# Reading an antibody interface with a DUF3006 protein

Our starting design is an antibody Fv set against a DUF3006 domain-containing protein from Marinilactibacillus.

Target: MKVVFESLENNLAKLVPDSKSDEIIVRKEMLPKGCKIGDVLEIEQSDKDAEVSVKILRSETKKRFQANKEKRQRLLKRKH

Starting design: VH: QVQLQQSDAELVKPGASVKISCKASGYNTIYMDFHWVKQKPEQGLEWIGYIYLYNGNTKYNEKFKGKATLTADKSSSTAYMQLNSLTSEDSAVYFCKMDPTAYWGQGTTLTVSS VL: DIVMTQSQKFMSTSLGNRVSVTCKASQNIGDELAWFQQKPGQSPKTLIYSATSRFSGVPDRFTGSGSGTDFTLTINNVQSEDLAEYFCQQDYSLPLTFGGGTKLEIK

Computed backbone of the complex, before any changes:
Amino acid sequence: MKVVFESLENNLAKLVPDSKSDEIIVRKEMLPKGCKIGDVLEIEQSDKDAEVSVKILRSETKKRFQANKEKRQRLLKRKH
Amino acid sequence: QVQLQQSDAELVKPGASVKISCKASGYNTIYMDFHWVKQKPEQGLEWIGYIYLYNGNTKYNEKFKGKATLTADKSSSTAYMQLNSLTSEDSAVYFCKMDPTAYWGQGTTLTVSS
Amino acid sequence: DIVMTQSQKFMSTSLGNRVSVTCKASQNIGDELAWFQQKPGQSPKTLIYSATSRFSGVPDRFTGSGSGTDFTLTINNVQSEDLAEYFCQQDYSLPLTFGGGTKLEIK
Repeated sequence: MKVVFESLENNLAKLVPDSKSDEIIVRKEMLPKGCKIGDVLEIEQSDKDAEVSVKILRSETKKRFQANKEKRQRLLKRKH
Repeated sequence: QVQLQQSDAELVKPGASVKISCKASGYNTIYMDFHWVKQKPEQGLEWIGYIYLYNGNTKYNEKFKGKATLTADKSSSTAYMQLNSLTSEDSAVYFCKMDPTAYWGQGTTLTVSS
Repeated sequence: DIVMTQSQKFMSTSLGNRVSVTCKASQNIGDELAWFQQKPGQSPKTLIYSATSRFSGVPDRFTGSGSGTDFTLTINNVQSEDLAEYFCQQDYSLPLTFGGGTKLEIK
């Protein structure tokens, strides 16, 4: 799904779909490194591993950190 | 402008179960974690667990395993918490919140009375 | 579990003063701390995230500082609407834990 990175507020990114679908809120950490407001992004969903990734639509395709997964993993790893 | 709307207050008898809802509106929030928090009058806040709306994955505070069950309906952007085998110790206000640090629902008061 | 300690349970001040609410973590949590305000009969509201960042709509008289184990919420120019209870929360590790709260009274 193609979206535009519209704004960042409270460490939450607002992504606007090409369609008339609802605007999407994600954590900033879910966005690829070097992402800027105004960039066109692609949200890739995998039903098999239940994971989501976001990439910048510029040139070569590249996997990035999945911010929600990474945050949960940090929390789980730091259990005491 | 995310808004979290929780279901209405509940008055129930000991031993019953209750299911509290938390509906997100304003934005598509399916890629966010939804947390549940307990607050008793004049007492602190306790974290119950979270659910990741996109895939339904959960984590629980060990204290609440067996007491609380978290579910979600991502098509309606709604998280649910079921509380089982209710006792007077479960009387509290229960909050949902999106993300560990962002938005809070208005709270749902649960009263368990003899 | 990470214990969050707010050593002051009650604080009293006058309009226009500056107050500081402290929160101590039982281990290093970096900057992964939030501050919440809860007025009587209301749900908590987020004031500060990531130790120092103001949530949108929060007046700049609220300032978060600290990192590691010692954190401070400073309220400058205290207003009557600041009558509330203030909680810290760590989001460094599960289970998420909260400070015991500090009730601010305005005399």

HC and LC mark the antibody's heavy and light chains, each numbered sequentially. Every structure and binding outcome here is computed, not measured.

CDR-H1 lies along a target strand, with HC N28 making backbone hydrogen bonds to target E23 and I25. HC Y31 sits among target I24, V26, M30, I43 and V52 and hydrogen-bonds to Q45. CDR-H2 lies near target A50, while CDR-H3 reaches target L12 and R27. The light chain meets target E9, N10 and N11.

## Design 1

Problem: Up, down or flat: predicted binding after HC Y27R, HC Y31R and LC S56N?

Solution: Down, so the start remains the current lead. HC Y27 lay against target K14, HC Y31 filled a hydrophobic patch, and LC S56 hydrogen-bonded to target E9 and N10. The variant cannot be placed confidently. Arginine plausibly suits neither a neighbouring lysine nor a greasy surface.

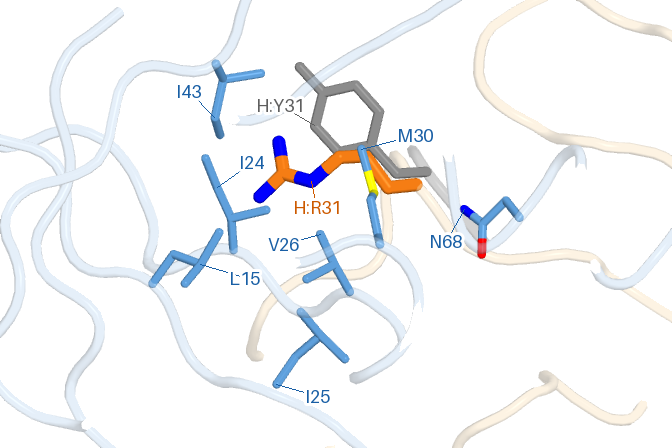
HC Y31R overlaid on the earlier pose near target I24, V26, M30 and I43, with the old side chain gray, the new orange and target residues blue. Throughout, dashed lines are the polar contacts of just the one model drawn; the text follows the consensus of the predictions, so the two can differ.

## Design 2

Problem: Suppose we drop HC A102L from the panel. Would we miss a better predicted binder?

Solution: Yes, keep it; predicted binding improves, and this becomes the current lead. The CDR-H3 alanine only grazed target L12, whereas leucine rests against L12 and N10, probably burying more nonpolar surface. HC T29 also gains contact with target I25, while LC Y49 loses target N11.

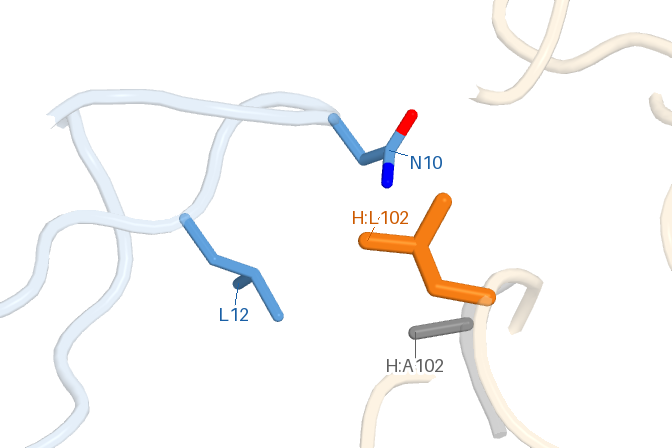
HC A102L beside target N10 and L12.

## Design 3

Problem: Would ordering HC G26K, HC Y31K and HC D99E give us a better predicted binder?

Solution: No, a far worse one, with no dependable pose. HC G26 skimmed target D22 and E23, and HC D99 formed a salt bridge with target R27. Glutamate keeps that charge but lengthens the reach. Lysine in HC Y31's hydrophobic site is a likely culprit, though it is not tested alone.

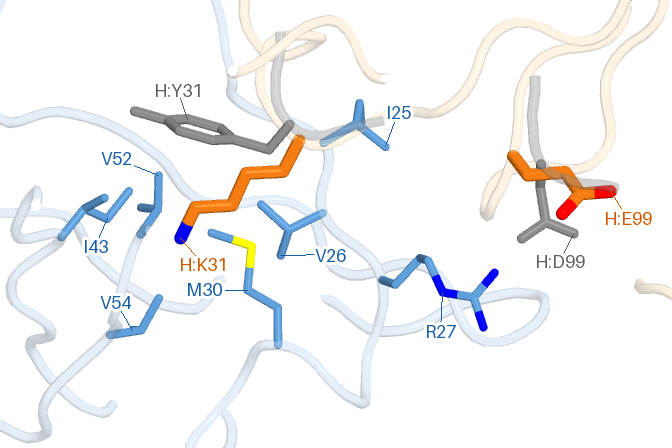
HC Y31K and HC D99E overlaid on the earlier pose near target V26, R27, M30 and I43.

## Design 4

Problem: Up, down or flat after HC T101I, HC L102Q and LC I29V?

Solution: Sharply down in the prediction, and the pose is uncertain. Of the three, only HC L102 held steady target contacts, with N10 and L12. Polar glutamine may be a poor partner for L12, but the other replacements could disturb their own loops.

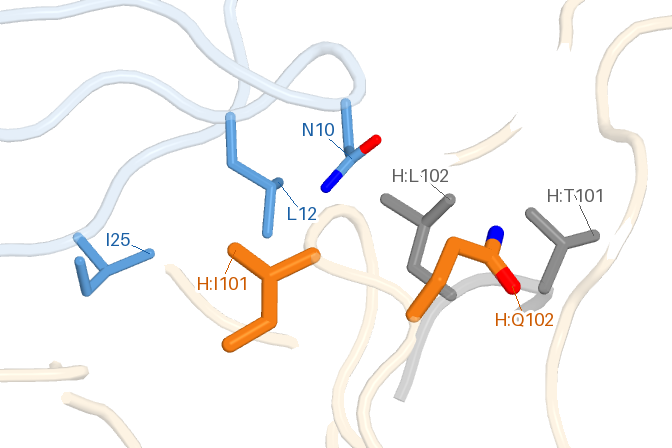
HC L102Q and HC T101I overlaid on the earlier pose near target N10, L12 and I25.

## Design 5

Problem: Would skipping HC N28T, HC Y54D and LC Y49T cost us a better binder?

Solution: No, drop it; predicted binding falls steeply, and the antibody sits differently. HC position 28 trades its backbone pairing with target E23 and I25 for hydrogen bonds to E6. HC D54 loses the tyrosine's hold on target Q45 and V52, and LC T49 loses target N10. Removing both rings may unmoor the original pose.

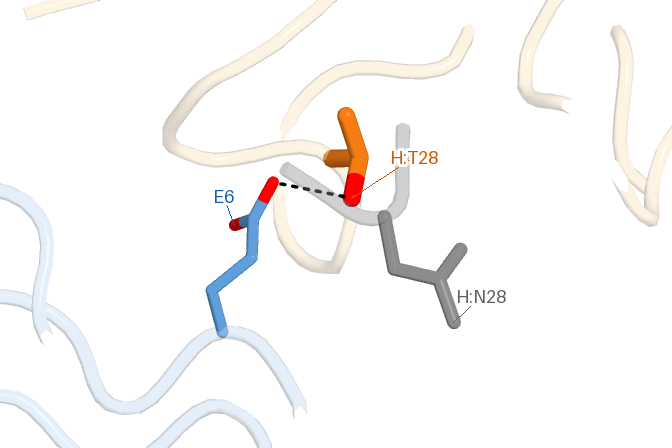
HC N28T near target E6, with the old binder overlaid on the new pose.

## Design 6

Problem: Would ordering HC Y54F buy us stronger predicted binding?

Solution: No, an equivalent binder, so the current lead stays. This CDR-H2 residue gives up its hydrogen bond to target Q45, but the ring still lies against Q45 and V52 and adds A50 and E51. The hydroxyl appears dispensable.

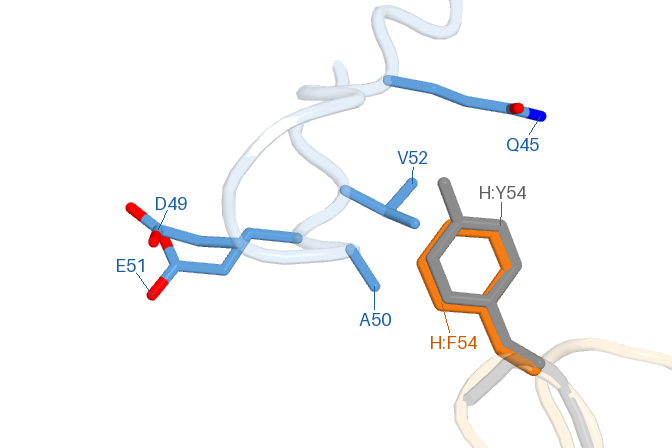
HC Y54F beside target Q45, A50, E51 and V52.

## Design 7

Problem: Which way does predicted binding move after LC Y49S, LC R54Q and LC S56Y?

Solution: Far down. Serine at framework position LC 49 loses the ring's contact with target N10. LC Y56 keeps a backbone hydrogen bond to N10 but loses the serine's side-chain bonds to target E9 and N10. LC position 54 only brushes N10 either way. The looser hold on this turn may explain the fall.

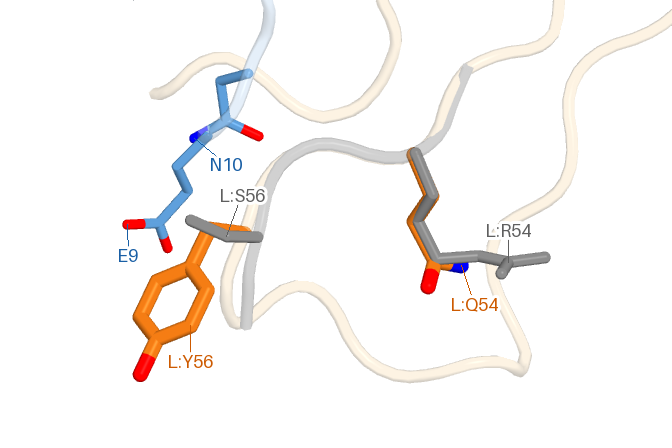
LC S56Y and LC R54Q near target E9 and N10.

## Design 8

Problem: Say we leave out HC D33Y, HC Y54F and LC S53N. Do we miss a better binder?

Solution: Yes, keep it; predicted binding rises, and all three enter the current lead. HC F54 behaves as in design 6, where it was neutral alone. Neither HC 33 nor LC 53 steadily touches the target, before or after. Elsewhere, HC N55 gains a hydrogen bond to the backbone of target A50, and HC M98 meets target I25, suggesting an indirect benefit.

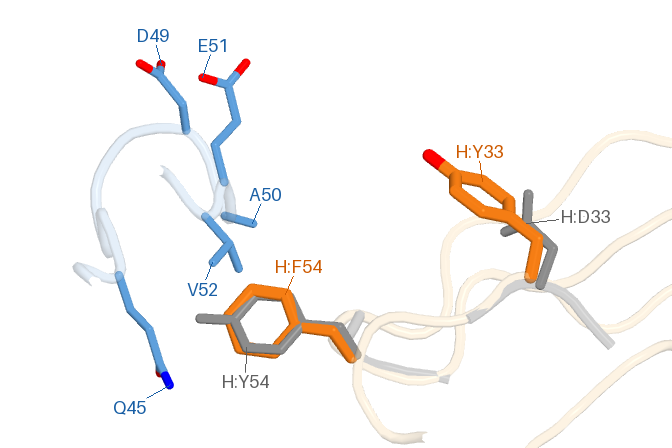
HC Y54F and HC D33Y, with target Q45, A50, E51 and V52.

## Design 9

Problem: Would an order for HC Y31I, HC N55Y and HC Y103I improve on the current lead?

Solution: No, it is predicted to bind much worse, and no reliable pose emerges. Isoleucine is hydrophobic, but lacks HC Y31's reach and its hydroxyl for target Q45. The other replacements remove the asparagine bonded to target A50 and the ring against target L12, so the blame cannot be assigned.

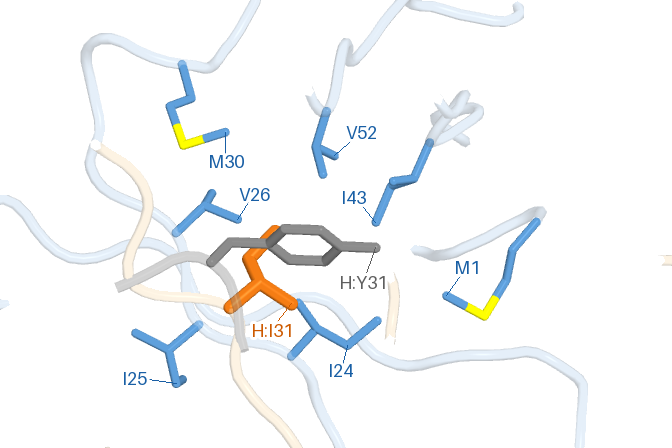
HC Y31I near target I24, V26, M30, I43 and V52.

## Design 10

Problem: Up, down or flat after HC Y52T, HC F54P and LC F55D?

Solution: Predicted binding is far down, with no trustworthy placement. Three rings go at once: HC Y52 grazed target V52, HC F54 covered target Q45 and A50 to V52, and LC F55 leaned on target N10. Proline may also distort CDR-H2, and aspartate brings negative charge toward target E9.

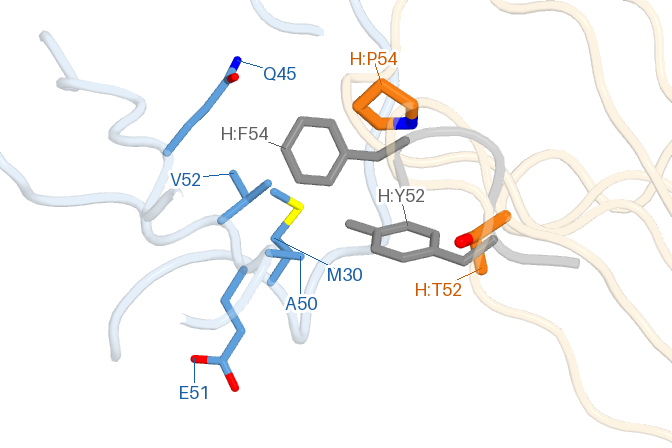
HC F54P and HC Y52T overlaid on the earlier pose near target Q45, A50 and V52.

## Design 11

Problem: If we drop HC T101V, do we pass over a better binder?

Solution: No, drop it; predicted binding declines greatly, and the pose becomes uncertain. HC T101 has no steady target contact, so contacts do not explain this. Valine is nearly the same shape but lacks the hydroxyl, which may support CDR-H3. That would also fit the isoleucine in design 4.

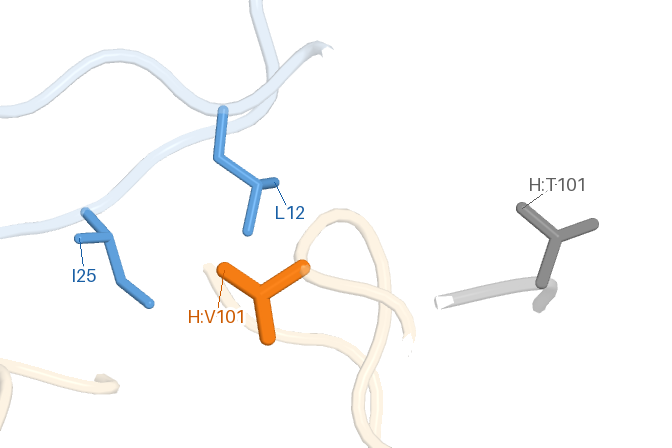
HC T101V overlaid on the earlier pose near target L12 and I25.

## Design 12

Problem: Would ordering HC N55S, HC P100S and LC F55M give us a better predicted binder?

Solution: Yes, and it becomes the current lead. HC S55 loses the hydrogen bond to target A50, HC S100 loses proline's faint touch on target R27, and LC M55 keeps contact with target N10. The gains lie elsewhere: HC Y27 now hydrogen-bonds to target K14, and HC Y103 to target N10. The loops may settle better, though no single replacement can take the credit.

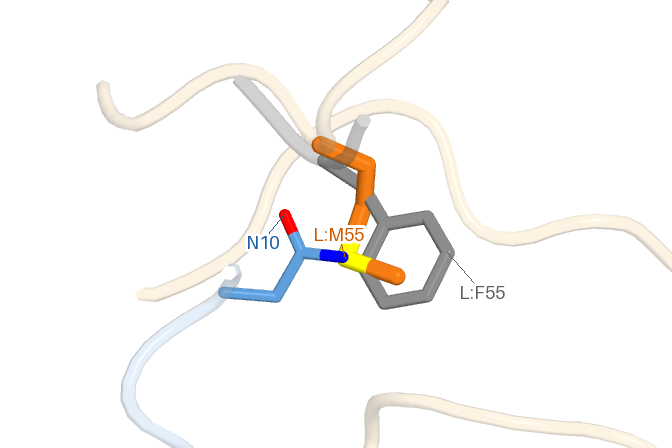
LC F55M beside target N10.

## Design 13

Problem: Up, down or flat: predicted binding after HC Y31N, LC M55T and LC S56N?

Solution: Steeply down, without a credible pose. Asparagine is small and polar, so it probably leaves HC Y31's hydrophobic site unfilled. The light-chain replacements simultaneously alter residues that held target E9 and N10.

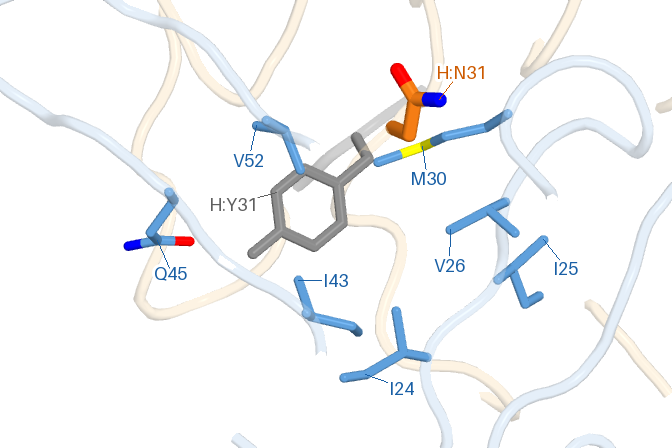
HC Y31N overlaid on the earlier pose near target I24, V26, M30, I43 and Q45.

## Design 14

Problem: Would cutting HC M32L, HC L102I and LC S56H from the panel lose us a better binder?

Solution: No, it is predicted to bind about the same, and the current lead stays. HC L32 keeps target I25 and V26 but loses L12 and R27. HC I102 keeps target L12 and adds N10. LC H56 loses the hydrogen bond to target E9 while keeping the backbone bond to N10. New contacts of HC V2 with target I25 and HC D99 with target R27 may help balance the losses.

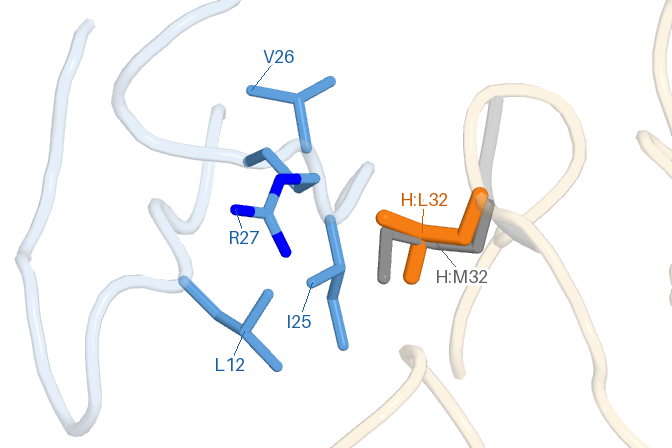
HC M32L beside target L12, I25, V26 and R27.

## Design 15

Problem: Would we get a better predicted binder by ordering HC G26P, HC F54M and LC Y49E?

Solution: No, a worse one. LC E49 gains a salt bridge to target R27 and a hydrogen bond to N11, but no longer rests against N10. HC M54 loses target A50 and E51, and HC P26 grazes only target D22. The hydrogen bonds from HC Y27 to target K14 and HC Y31 to target Q45 also vanish. The new charge pair apparently cannot cover these losses.

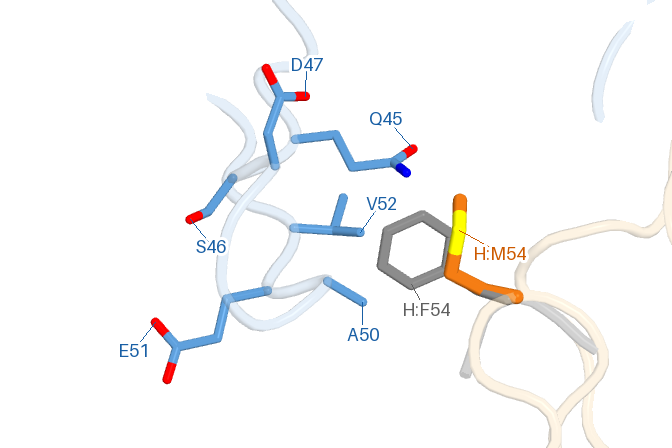
HC F54M near target Q45, A50, E51 and V52.

## Design 16

Problem: Up, down or flat after LC S56Y alone?

Solution: Flat in the prediction, so it is not carried forward. Tyrosine loses the hydrogen bond to target E9 but still lies against it, and the backbone bond to target N10 survives. This suggests that design 7 suffered mainly from its other replacements, although the background differs.

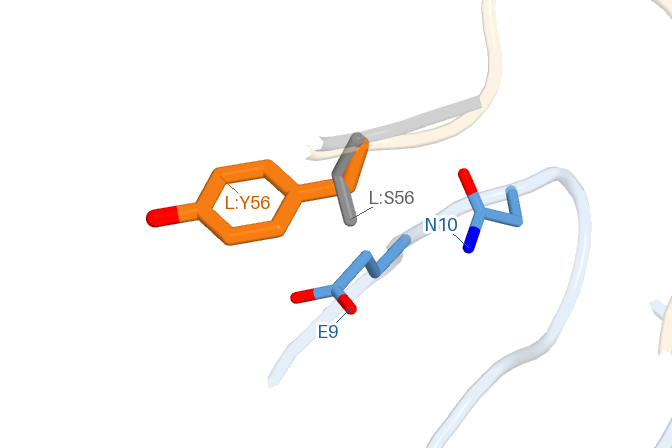
LC S56Y beside target E9 and N10.

## Design 17

Problem: Suppose we set aside HC Y27F, HC F54I and LC Y49G. Is a better binder lost?

Solution: No, drop it; predicted binding declines. HC F27 keeps its contacts with target K14, E23 and I25 but cannot hydrogen-bond to K14. HC I54, like methionine, misses target A50 and E51, while LC G49 loses target N10 and N11. Each loss could contribute.

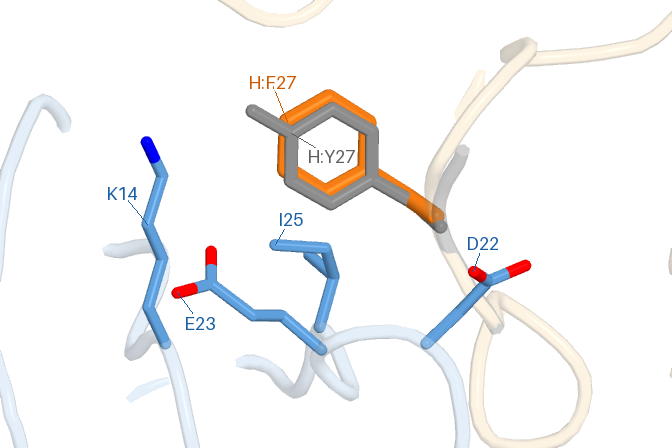
HC Y27F beside target K14, E23 and I25.

## Design 18

Problem: Would ordering HC Y27P, HC Y103I and LC R54M give us a better binder than we have now?

Solution: No, a far worse one by prediction, with its position unresolved. LC R54 only skimmed target N10, so the tyrosines are likelier causes. Each supplied a ring and a hydrogen bond, HC Y27 to target K14 and HC Y103 to target N10, and neither replacement offers those features.

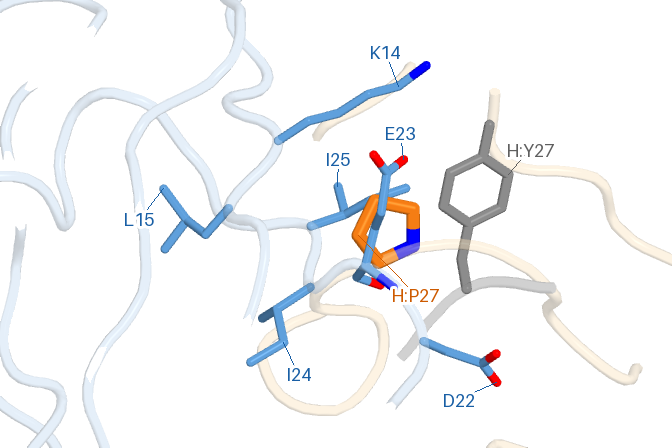
HC Y27P overlaid on the earlier pose near target K14, E23 and I25.

## What the target asks of a binder

The best overall is design 12, carrying HC D33Y, Y54F, N55S, P100S and A102L with LC S53N and F55M. It is predicted to bind far better than the start, with a confidently modelled interface.

Final design: VH: QVQLQQSDAELVKPGASVKISCKASGYNTIYMYFHWVKQKPEQGLEWIGYIYLFSGNTKYNEKFKGKATLTADKSSSTAYMQLNSLTSEDSAVYFCKMDSTLYWGQGTTLTVSS VL: DIVMTQSQKFMSTSLGNRVSVTCKASQNIGDELAWFQQKPGQSPKTLIYSATNRMSGVPDRFTGSGSGTDFTLTINNVQSEDLAEYFCQQDYSLPLTFGGGTKLEIK

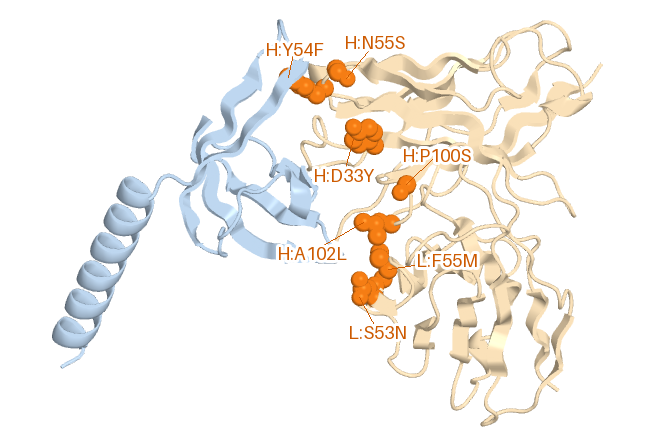
The whole final complex, with the target pale blue, the binder pale orange and side chains that differ from the start as orange spheres.

The predictions favor a CDR-H1 that pairs with the target strand through the backbone of HC N28, flanked by tyrosines: HC Y27 against target K14, and HC Y31 in the hydrophobic patch beside target Q45. At HC 54 they favor an aromatic ring, with or without a hydroxyl. Around target L12 they favor a bulky aliphatic side chain at HC 102, a nonpolar one at HC 32, and tyrosine at HC 103. HC D99 supplies the negative charge for target R27.

On the light chain, the favored designs keep LC Y49 and a large nonpolar residue at LC 55 against target N10. LC 56 is more permissive, accepting serine, histidine or tyrosine with its backbone bond intact.

The predictions disfavor charged or smaller residues at HC 31 and the loss of the rings at HC 27, HC 54, HC 103 and LC 49, although that evidence comes from combined replacements. The clearest single warning is HC T101, where removing the hydroxyl sharply weakens predicted binding even though the residue makes no steady contact with the target.